# Interface substitutions in a nanobody designed against an RnfH family protein

The target is an RnfH family protein from Undibacterium.

Target sequence: MDKQFMQRIKIELCYALPNASPVLIPLLVESGTKPQQVMAYLSAPQLNDVQSLLQNHSVWAVFGKKKNADYCLLEGDRLELCRPLIADPMSARRLRAKREHKSGKM

Starting nanobody sequence: QVQLQESGGGLVQAGGSLRLSCAASGSISNLVLMGWYRQAPGKQRELVAHSADGGSTTYADSVKGRFTISRDNAKNTVYLQMNSLKPEDTAVYYCNAIKADRDGYLSAYWGQGTQVTVSS

Predicted structure:
Amino acid sequence: MDKQFMQRIKIELCYALPNASPVLIPLLVESGTKPQQVMAYLSAPQLNDVQSLLQNHSVWAVFGKKKNADYCLLEGDRLELCRPLIADPMSARRLRAKREHKSGKM
Amino acid sequence: QVQLQESGGGLVQAGGSLRLSCAASGSISNLVLMGWYRQAPGKQRELVAHSADGGSTTYADSVKGRFTISRDNAKNTVYLQMNSLKPEDTAVYYCNAIKADRDGYLSAYWGQGTQVTVSS
């Protein structure tokens, strides 16, 4: 299929390097593009930035809400690279305590 | 977990060519990007080239026209053909893969690195 027939949508990529102001990048991507595929649209300097922010459990969010791998971007979406979900001892301890408390009441 | 195994590095005279290979194994579904980074002494690691699973490619300006990335999905292998090598290309070259899981989490995987040395 000739790519000239593919519809394109406008989205905005947002990320922030440590101790820096957020970067906002307008992107024109093919309709049906998923968040994880957006990295293919980045320039080399932008990809270097994004790679420096990747860690285990990094995730793409749209308007601050995490999206699963099947989400297709929509016109006007603001895509954010969220840093890894906190797997610190405090978070894990609170989650475990919540489960044990619930079980005890049942 | 993704394991990346690089090969093809070495010593070459300026103007020469090398071809790097990186084979991916393990849990290799949903490798959305595979590519090459390099790090010269005293410098930060930088992108050389990447290939998306849809076939699009991106190159650093310093290597455009000289390097070609290609991907063999049947072998889960990415190649970097490096032509017209210059002393400035001397670096450790790292294979990189980015995997997306079903829940949308991303993980980056790196090879051990292979030394490329270009003599004058």

All structures and binding effects here are computed, not measured, and may be mistaken.

## CDR3 positions 105 and 106

The first variant changes binder valine 32 to isoleucine and tyrosine 105 to aspartate, and is predicted to diminish binding. In CDR1, Ile32 keeps the contact with target Gln36 and adds Met39. In CDR3, Tyr105 lies against target His57, Val59 and Lys66, whereas Asp105 only grazes this surface, and binder Asp103 loses its backbone hydrogen bond to Lys66. The CDR3 losses are the likelier cause, though the substitutions are not separated. The starting design remains the incumbent, the best so far and the parent of the next variant.

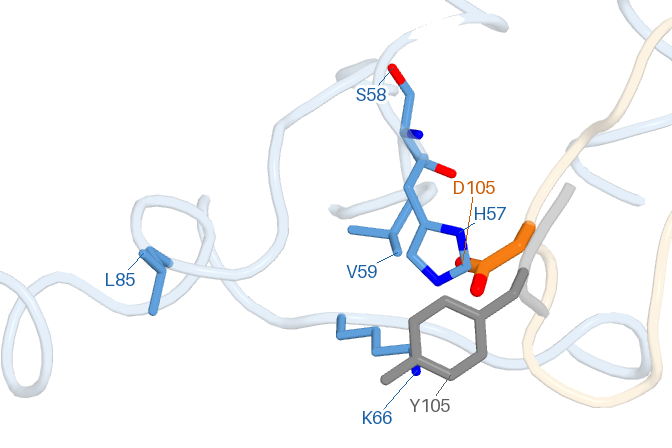
Tyrosine 105 to aspartate, with the old side chain gray, the new one orange, and target His57, Val59 and Lys66 blue. The close-ups each come from a single predicted structure, whose polar contacts are dashed; only those that persist from model to model count as bonds in the text.

Changing tyrosine 59 to asparagine and leucine 106 to tyrosine is strongly disfavored by the calculation. Binder Tyr59, in CDR2, has no lasting target contact, but Leu106 rests on target Leu54 and Trp60 and forms a main-chain hydrogen bond with Ser58. The variant cannot be placed reliably, possibly because an aromatic ring is too large for the leucine's space.

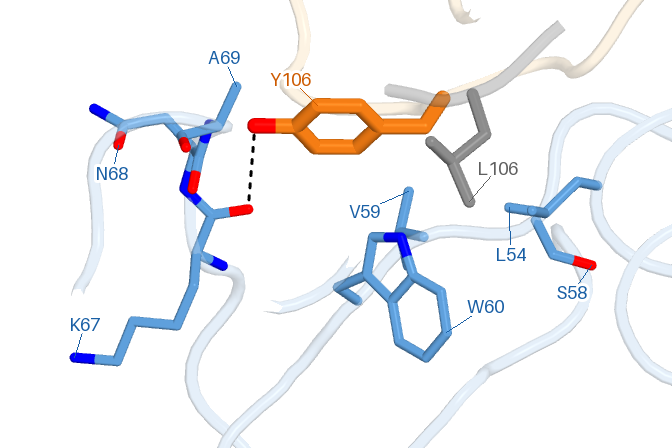
Leucine 106 to tyrosine, with target Leu54, Ser58 and Trp60.

At the same positions, tyrosine 59 to serine with leucine 106 to glutamine leaves predicted binding about unchanged, and the incumbent stays. The nanobody adopts a different pose, in which Gln106 lies against target Ile25 and Leu27, pairs its backbone with Pro26 and Leu28, and hydrogen-bonds to Gln46 and the Tyr41 backbone. The tie therefore says little about how glutamine suits the original site.

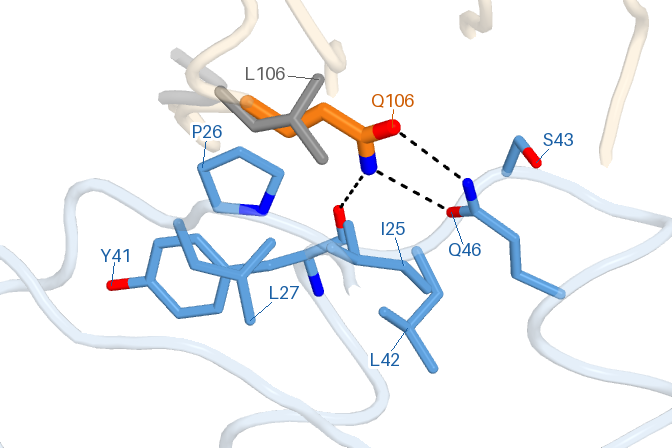
Leucine 106 to glutamine, with the old binder overlaid on the new pose beside target Ile25, Leu27 and Gln46.

Tyrosine 105 to alanine, made alone, is disfavored by the calculation. The ring's packing against target His57, Val59 and Lys66 shrinks to a glancing contact with Val59. Backbone hydrogen bonds also disappear between binder Asp103 and target Lys66, and between binder Leu106 and target Ser58. A methyl group may be too little to hold this stretch of CDR3 in place.

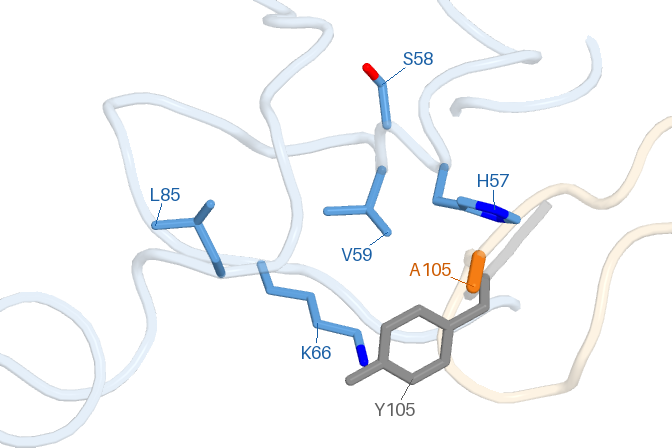
Tyrosine 105 to alanine, with target His57, Val59 and Lys66.

## The helix around target Met39 and the CDR3 loop

The calculation strongly disfavors alanine 52 to valine in CDR2. Ala52 only brushes target Ala40, and with valine no dependable complex emerges. Light contact need not mean spare room: the branched side chain may crowd the target helix or neighboring binder residues.

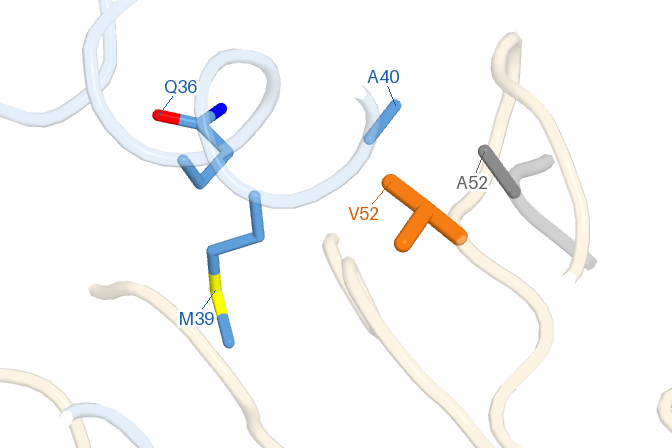
Alanine 52 to valine, with target Gln36, Met39 and Ala40.

Leucine 33 to tryptophan, in CDR1, is predicted to diminish binding greatly. Leu33 makes a nonpolar contact with target Met39, while the tryptophan variant has no well-defined position on the target. The rigid indole probably cannot fit where the smaller aliphatic chain does.

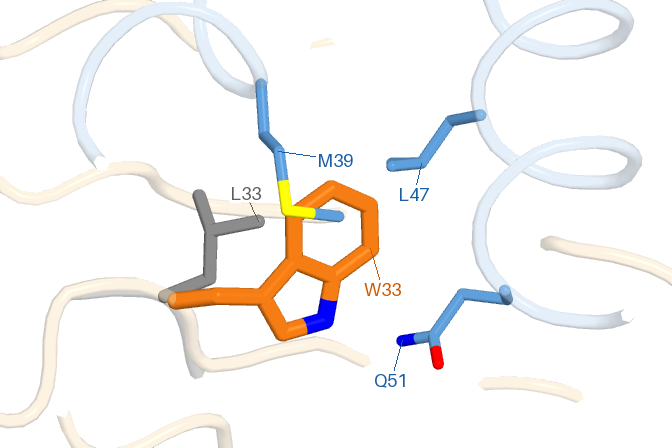
Leucine 33 to tryptophan, overlaid on the earlier pose, with target Met39, Leu47 and Gln51.

Changing serine 107 to glycine in CDR3 is disfavored by the calculation. The serine's faint contact with target Asn56 vanishes, and binder Tyr105 no longer rests on target His57. Since little direct contact is at stake, the cost may come from glycine's flexibility loosening the loop.

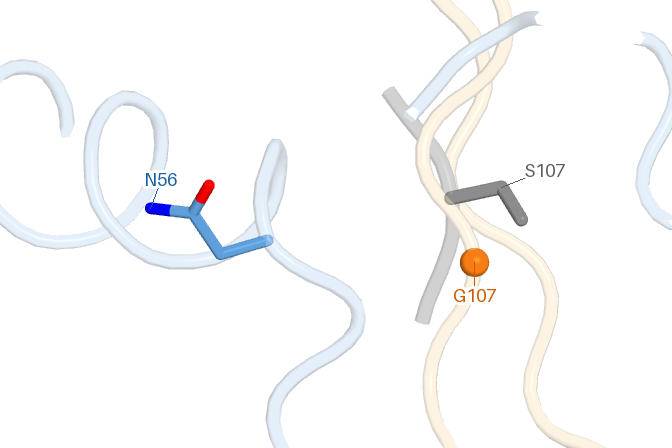
Serine 107 to glycine, with target Asn56.

Together, leucine 33 to phenylalanine and glycine 104 to tyrosine are predicted to diminish binding. In the incumbent, Leu33 meets target Met39, and Gly104 skims target Ser58 to Trp60 and Lys67 to Ala69. The variant's pose is uncertain. Either new ring could obstruct a close approach, and their effects cannot be told apart.

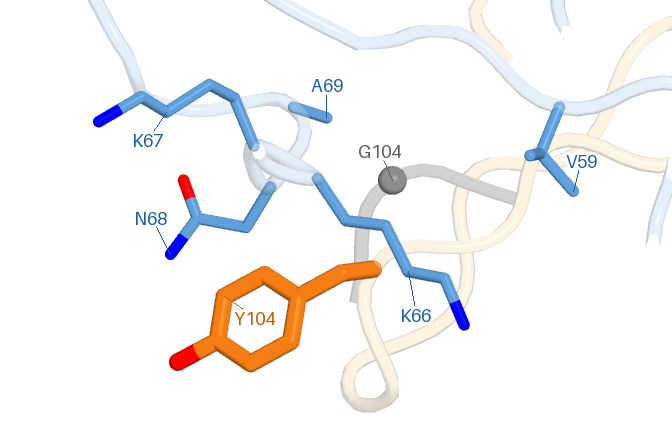
Glycine 104 to tyrosine, with target Val59 and Lys66 to Ala69.

Isoleucine 98 to phenylalanine with arginine 102 to tryptophan, both in CDR3, is heavily disfavored by the calculation. Ile98 sits among target Met39, Gln51 and Leu54, and Arg102 bonds backbone to backbone with target Ala69. The variant yields no trustworthy pose. Crowding at position 98 is plausible, although the tryptophan may contribute.

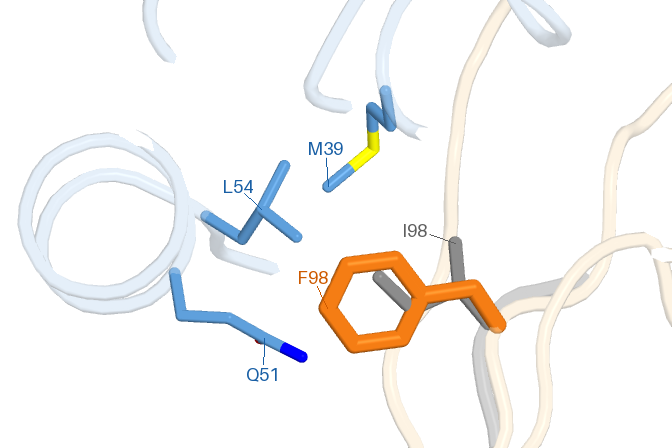
Isoleucine 98 to phenylalanine, overlaid on the earlier pose, with target Met39, Gln51 and Leu54.

A variant combining valine 32 to tyrosine and leucine 106 to phenylalanine is predicted to diminish binding sharply. Val32 ordinarily touches target Gln36, and Leu106 lies on target Leu54 and Trp60, but the new residues cannot be located with confidence. As with tyrosine at 106, excess bulk is a reasonable suspicion, though neither ring is tested there alone.

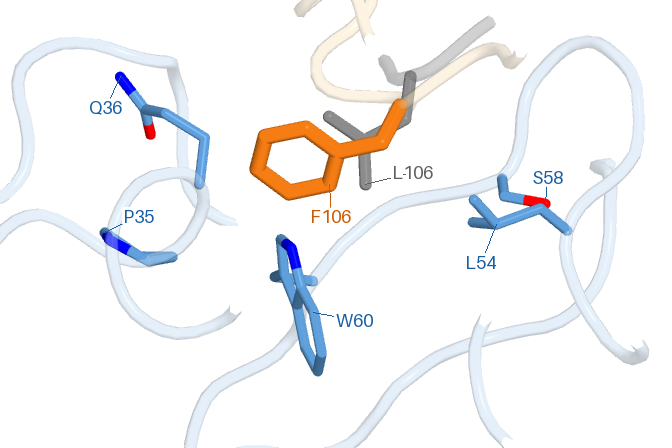
Leucine 106 to phenylalanine, overlaid on the earlier pose, with target Leu54, Ser58 and Trp60.

Leucine 106 to threonine with serine 107 to threonine is favored by the calculation, and this variant becomes the incumbent. Thr106 retains the contact with target Leu54 and the backbone bond to Ser58, and now hydrogen-bonds to Trp60. Thr107 trades a faint touch on target Asn56 for a hydrogen bond to His57. Threonine offers a hydroxyl and tends toward an extended backbone, which may suit this target strand, but neither substitution can be credited alone.

The pose also shifts. Binder Ala108 gains a main-chain bond with target Leu54, while binder Tyr37 and Tyr105 reach target Leu47 and Pro84, respectively. Binder Leu47, His50 and Ala100 give up their respective contacts with target Ala44, Leu47 and Gln36.

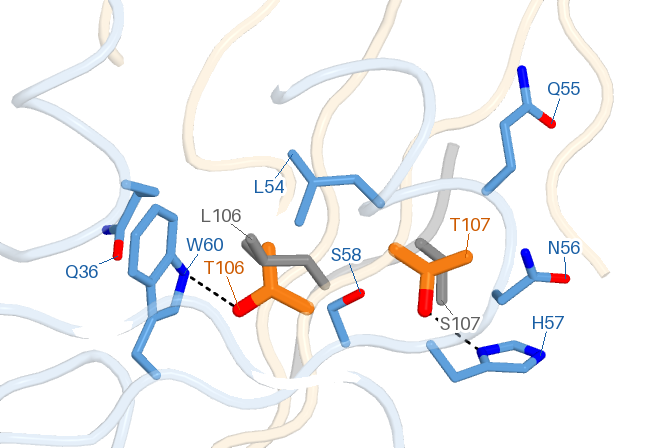
Leucine 106 to threonine and serine 107 to threonine, with target Leu54, His57, Ser58 and Trp60.

Against this incumbent, the calculation strongly disfavors glycine 104 to glutamate with tyrosine 109 to methionine. Gly104 passes lightly over target Ser58 to Trp60, Lys67 and Asn68, whereas binder Tyr109 has no persistent contact. No reliable complex is obtained. Position 104 is the likelier source, since a long charged side chain may not fit so near the target.

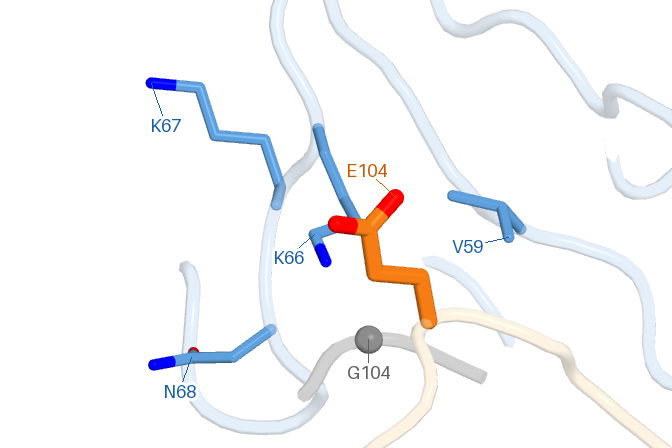
Glycine 104 to glutamate, overlaid on the earlier pose, with target Val59, Lys66, Lys67 and Asn68.

## CDR3 positions 96 to 102

Changing isoleucine 98 to valine and alanine 100 to valine is predicted to boost binding greatly, and both substitutions are carried forward. Ile98 contacts target Met39 in the incumbent, and the shorter Val98 meets Leu54 as well. Ala100 scarcely reaches target Ala69, while Val100 settles against both Gln36 and Ala69. Binder Arg102 recovers its backbone bond with Ala69, and binder Tyr105 its packing on target Lys66. Redistributing nonpolar volume seems to seat the loop better, though each substitution's share is unknown.

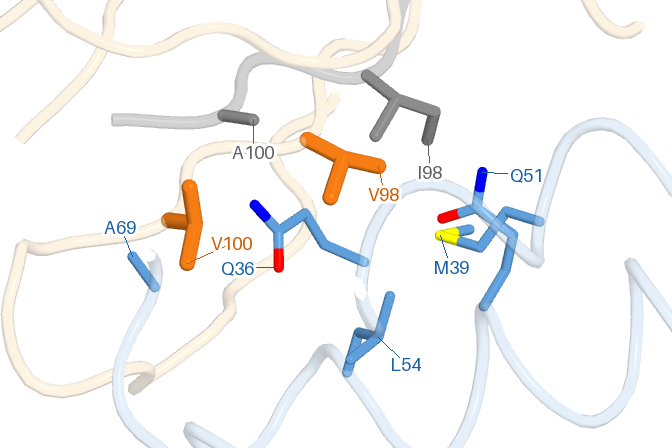
Isoleucine 98 to valine and alanine 100 to valine, with target Gln36, Met39, Leu54 and Ala69.

Asparagine 96 to serine is disfavored by the calculation. Both side chains hydrogen-bond to target Gln51, so the contacts do not explain the difference. The longer amide may simply meet the glutamine with better geometry.

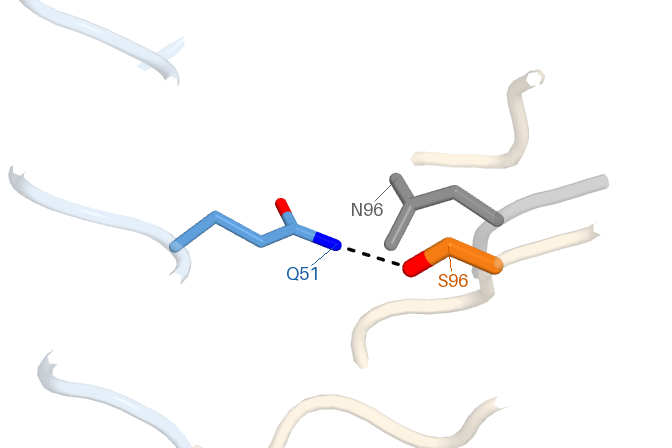
Asparagine 96 to serine, with target Gln51.

The calculation is essentially indifferent to threonine 58 to alanine with valine 98 to threonine, and neither is retained. In CDR2, position 58 loses a marginal contact with target Ala40. Thr98 stays on target Met39 but leaves Leu54, and binder Tyr37 stops packing against target Gln51. Threonine's resemblance to valine in shape may be why the change is tolerated.

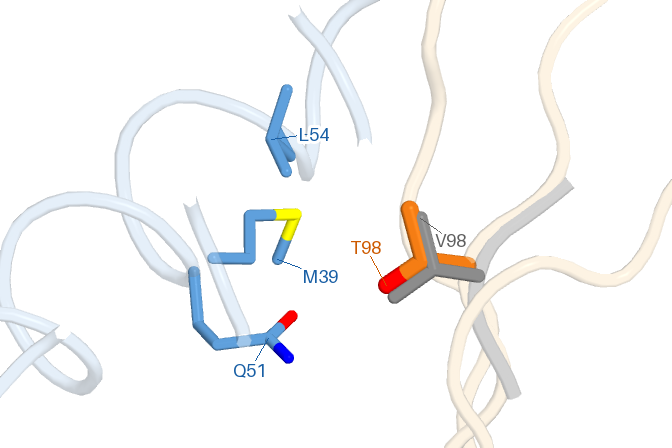
Valine 98 to threonine, with target Met39, Gln51 and Leu54.

Arginine 102 to leucine has little effect on predicted binding, so the incumbent stands. The hydrogen bond with target Ala69 survives, although binder Val100 loses its packing on that residue. Because the bond uses only main-chain atoms, the arginine's charge appears dispensable.

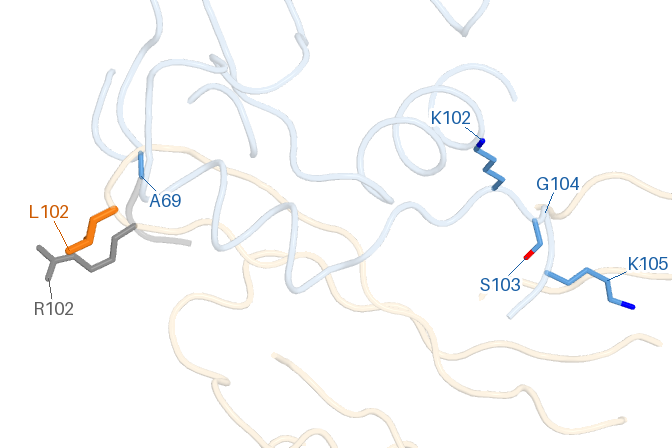
Binder arginine 102 to leucine, with target Ala69 and target Lys102 to Lys105.

Valine 32 to leucine with asparagine 96 to alanine is predicted to diminish binding severely. The nanobody takes a different pose in which neither new residue keeps hold of the target, forfeiting the packing on target Gln36 and the hydrogen bond to Gln51. Alanine's side chain cannot form that bond, which fits the preference for asparagine at 96, but the leucine may also matter.

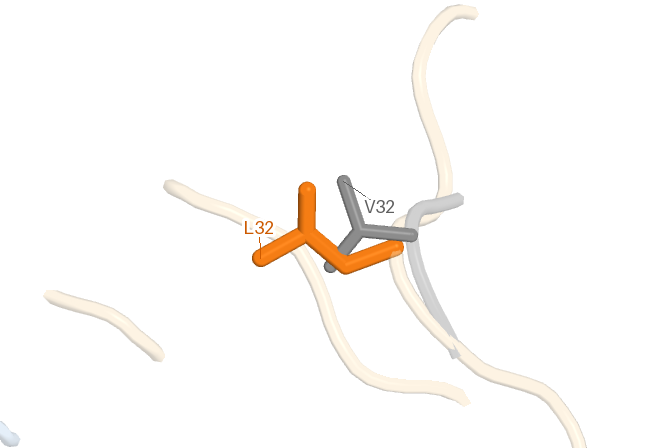
Valine 32 to leucine, with the old binder overlaid on the new pose and no target residue near enough to draw.

## CDR3 beside target His57 and Lys66

Glycine 104 to threonine with tyrosine 105 to lysine is strongly disfavored by the calculation. Thr104 presses on target Trp60 and Asn68, which glycine only skims. Lys105 contacts target His57 in place of Val59, Lys66 and Pro84, and binder Asp103 loses its backbone bond to Lys66. A side chain at 104 may displace the loop, and a positive charge at 105 may be unwelcome near target Lys66.

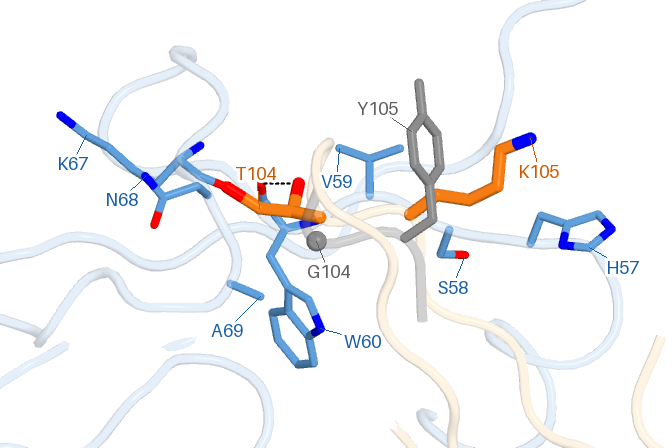
Glycine 104 to threonine and tyrosine 105 to lysine, with target His57, Val59, Trp60 and Asn68.

Tyrosine 105 to threonine is predicted to boost binding and joins the incumbent. Thr105 rests on target His57 instead of Val59, Lys66 and Pro84, while binder Asp103 exchanges its backbone bond to target Lys66 for a salt bridge. Lysine at 105 also reaches His57, so that contact alone is an unlikely explanation. The compact, neutral threonine may support the loop while letting the charged pair form.

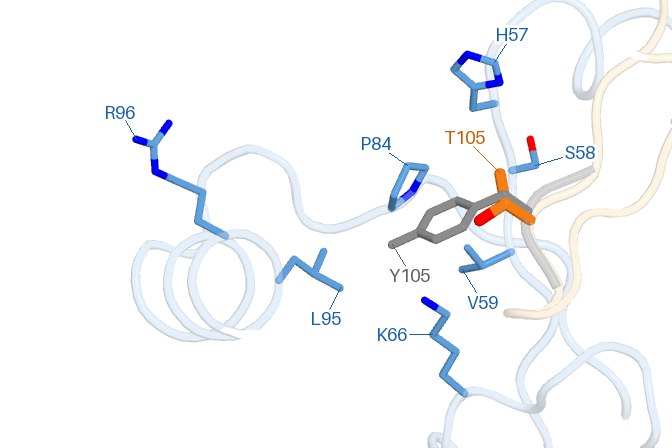
Tyrosine 105 to threonine, with target His57, Val59, Lys66 and Pro84.

## The whole interface

The best design overall carries isoleucine 98 to valine, alanine 100 to valine, tyrosine 105 to threonine, leucine 106 to threonine and serine 107 to threonine. The calculation strongly favors it over the start and models its interface with confidence.

Final nanobody sequence: QVQLQESGGGLVQAGGSLRLSCAASGSISNLVLMGWYRQAPGKQRELVAHSADGGSTTYADSVKGRFTISRDNAKNTVYLQMNSLKPEDTAVYYCNAVKVDRDGTTTAYWGQGTQVTVSS

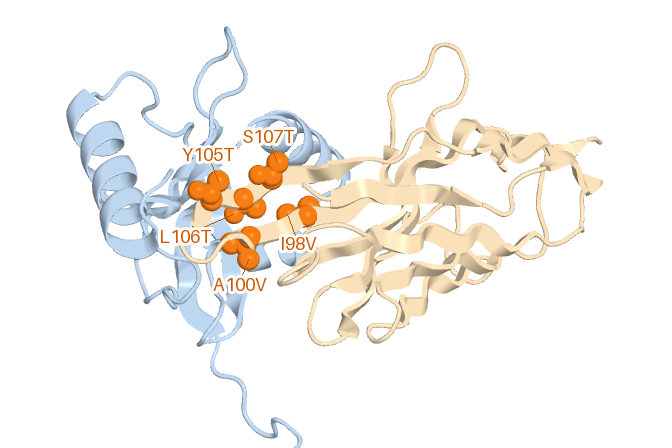
The final complex, with the target pale blue, the binder pale orange and side chains that differ from the start as orange spheres.

Against the target's helices, the predictions favor modest aliphatic side chains: binder Val32 and Val100 on target Gln36, and binder Leu33 and Val98 on target Met39. Target Gln51 takes hydrogen bonds from the binder's framework Tyr37 and from Asn96, which is preferred to serine.

Along target Leu54 to Trp60, they favor compact threonines at binder positions 105 to 107. These combine packing with hydrogen bonds to target His57 and Trp60, while the backbones of binder Thr106 and Ala108 pair with target Ser58 and Leu54. At the target's adjoining loop, binder Asp103 supplies a negative charge for Lys66, and position 102 bonds to Ala69 through its backbone, accepting arginine or leucine.

The predictions argue against tryptophan at binder position 33, valine at 52, alanine at 105 and glycine at 107. On the weaker evidence of paired substitutions, they also discourage replacing Gly104, putting a charge at 105, or adding aromatic rings at 32, 98 or 106. Overall, they favor small branched side chains that leave the CDR3 backbone free to hydrogen-bond with the target.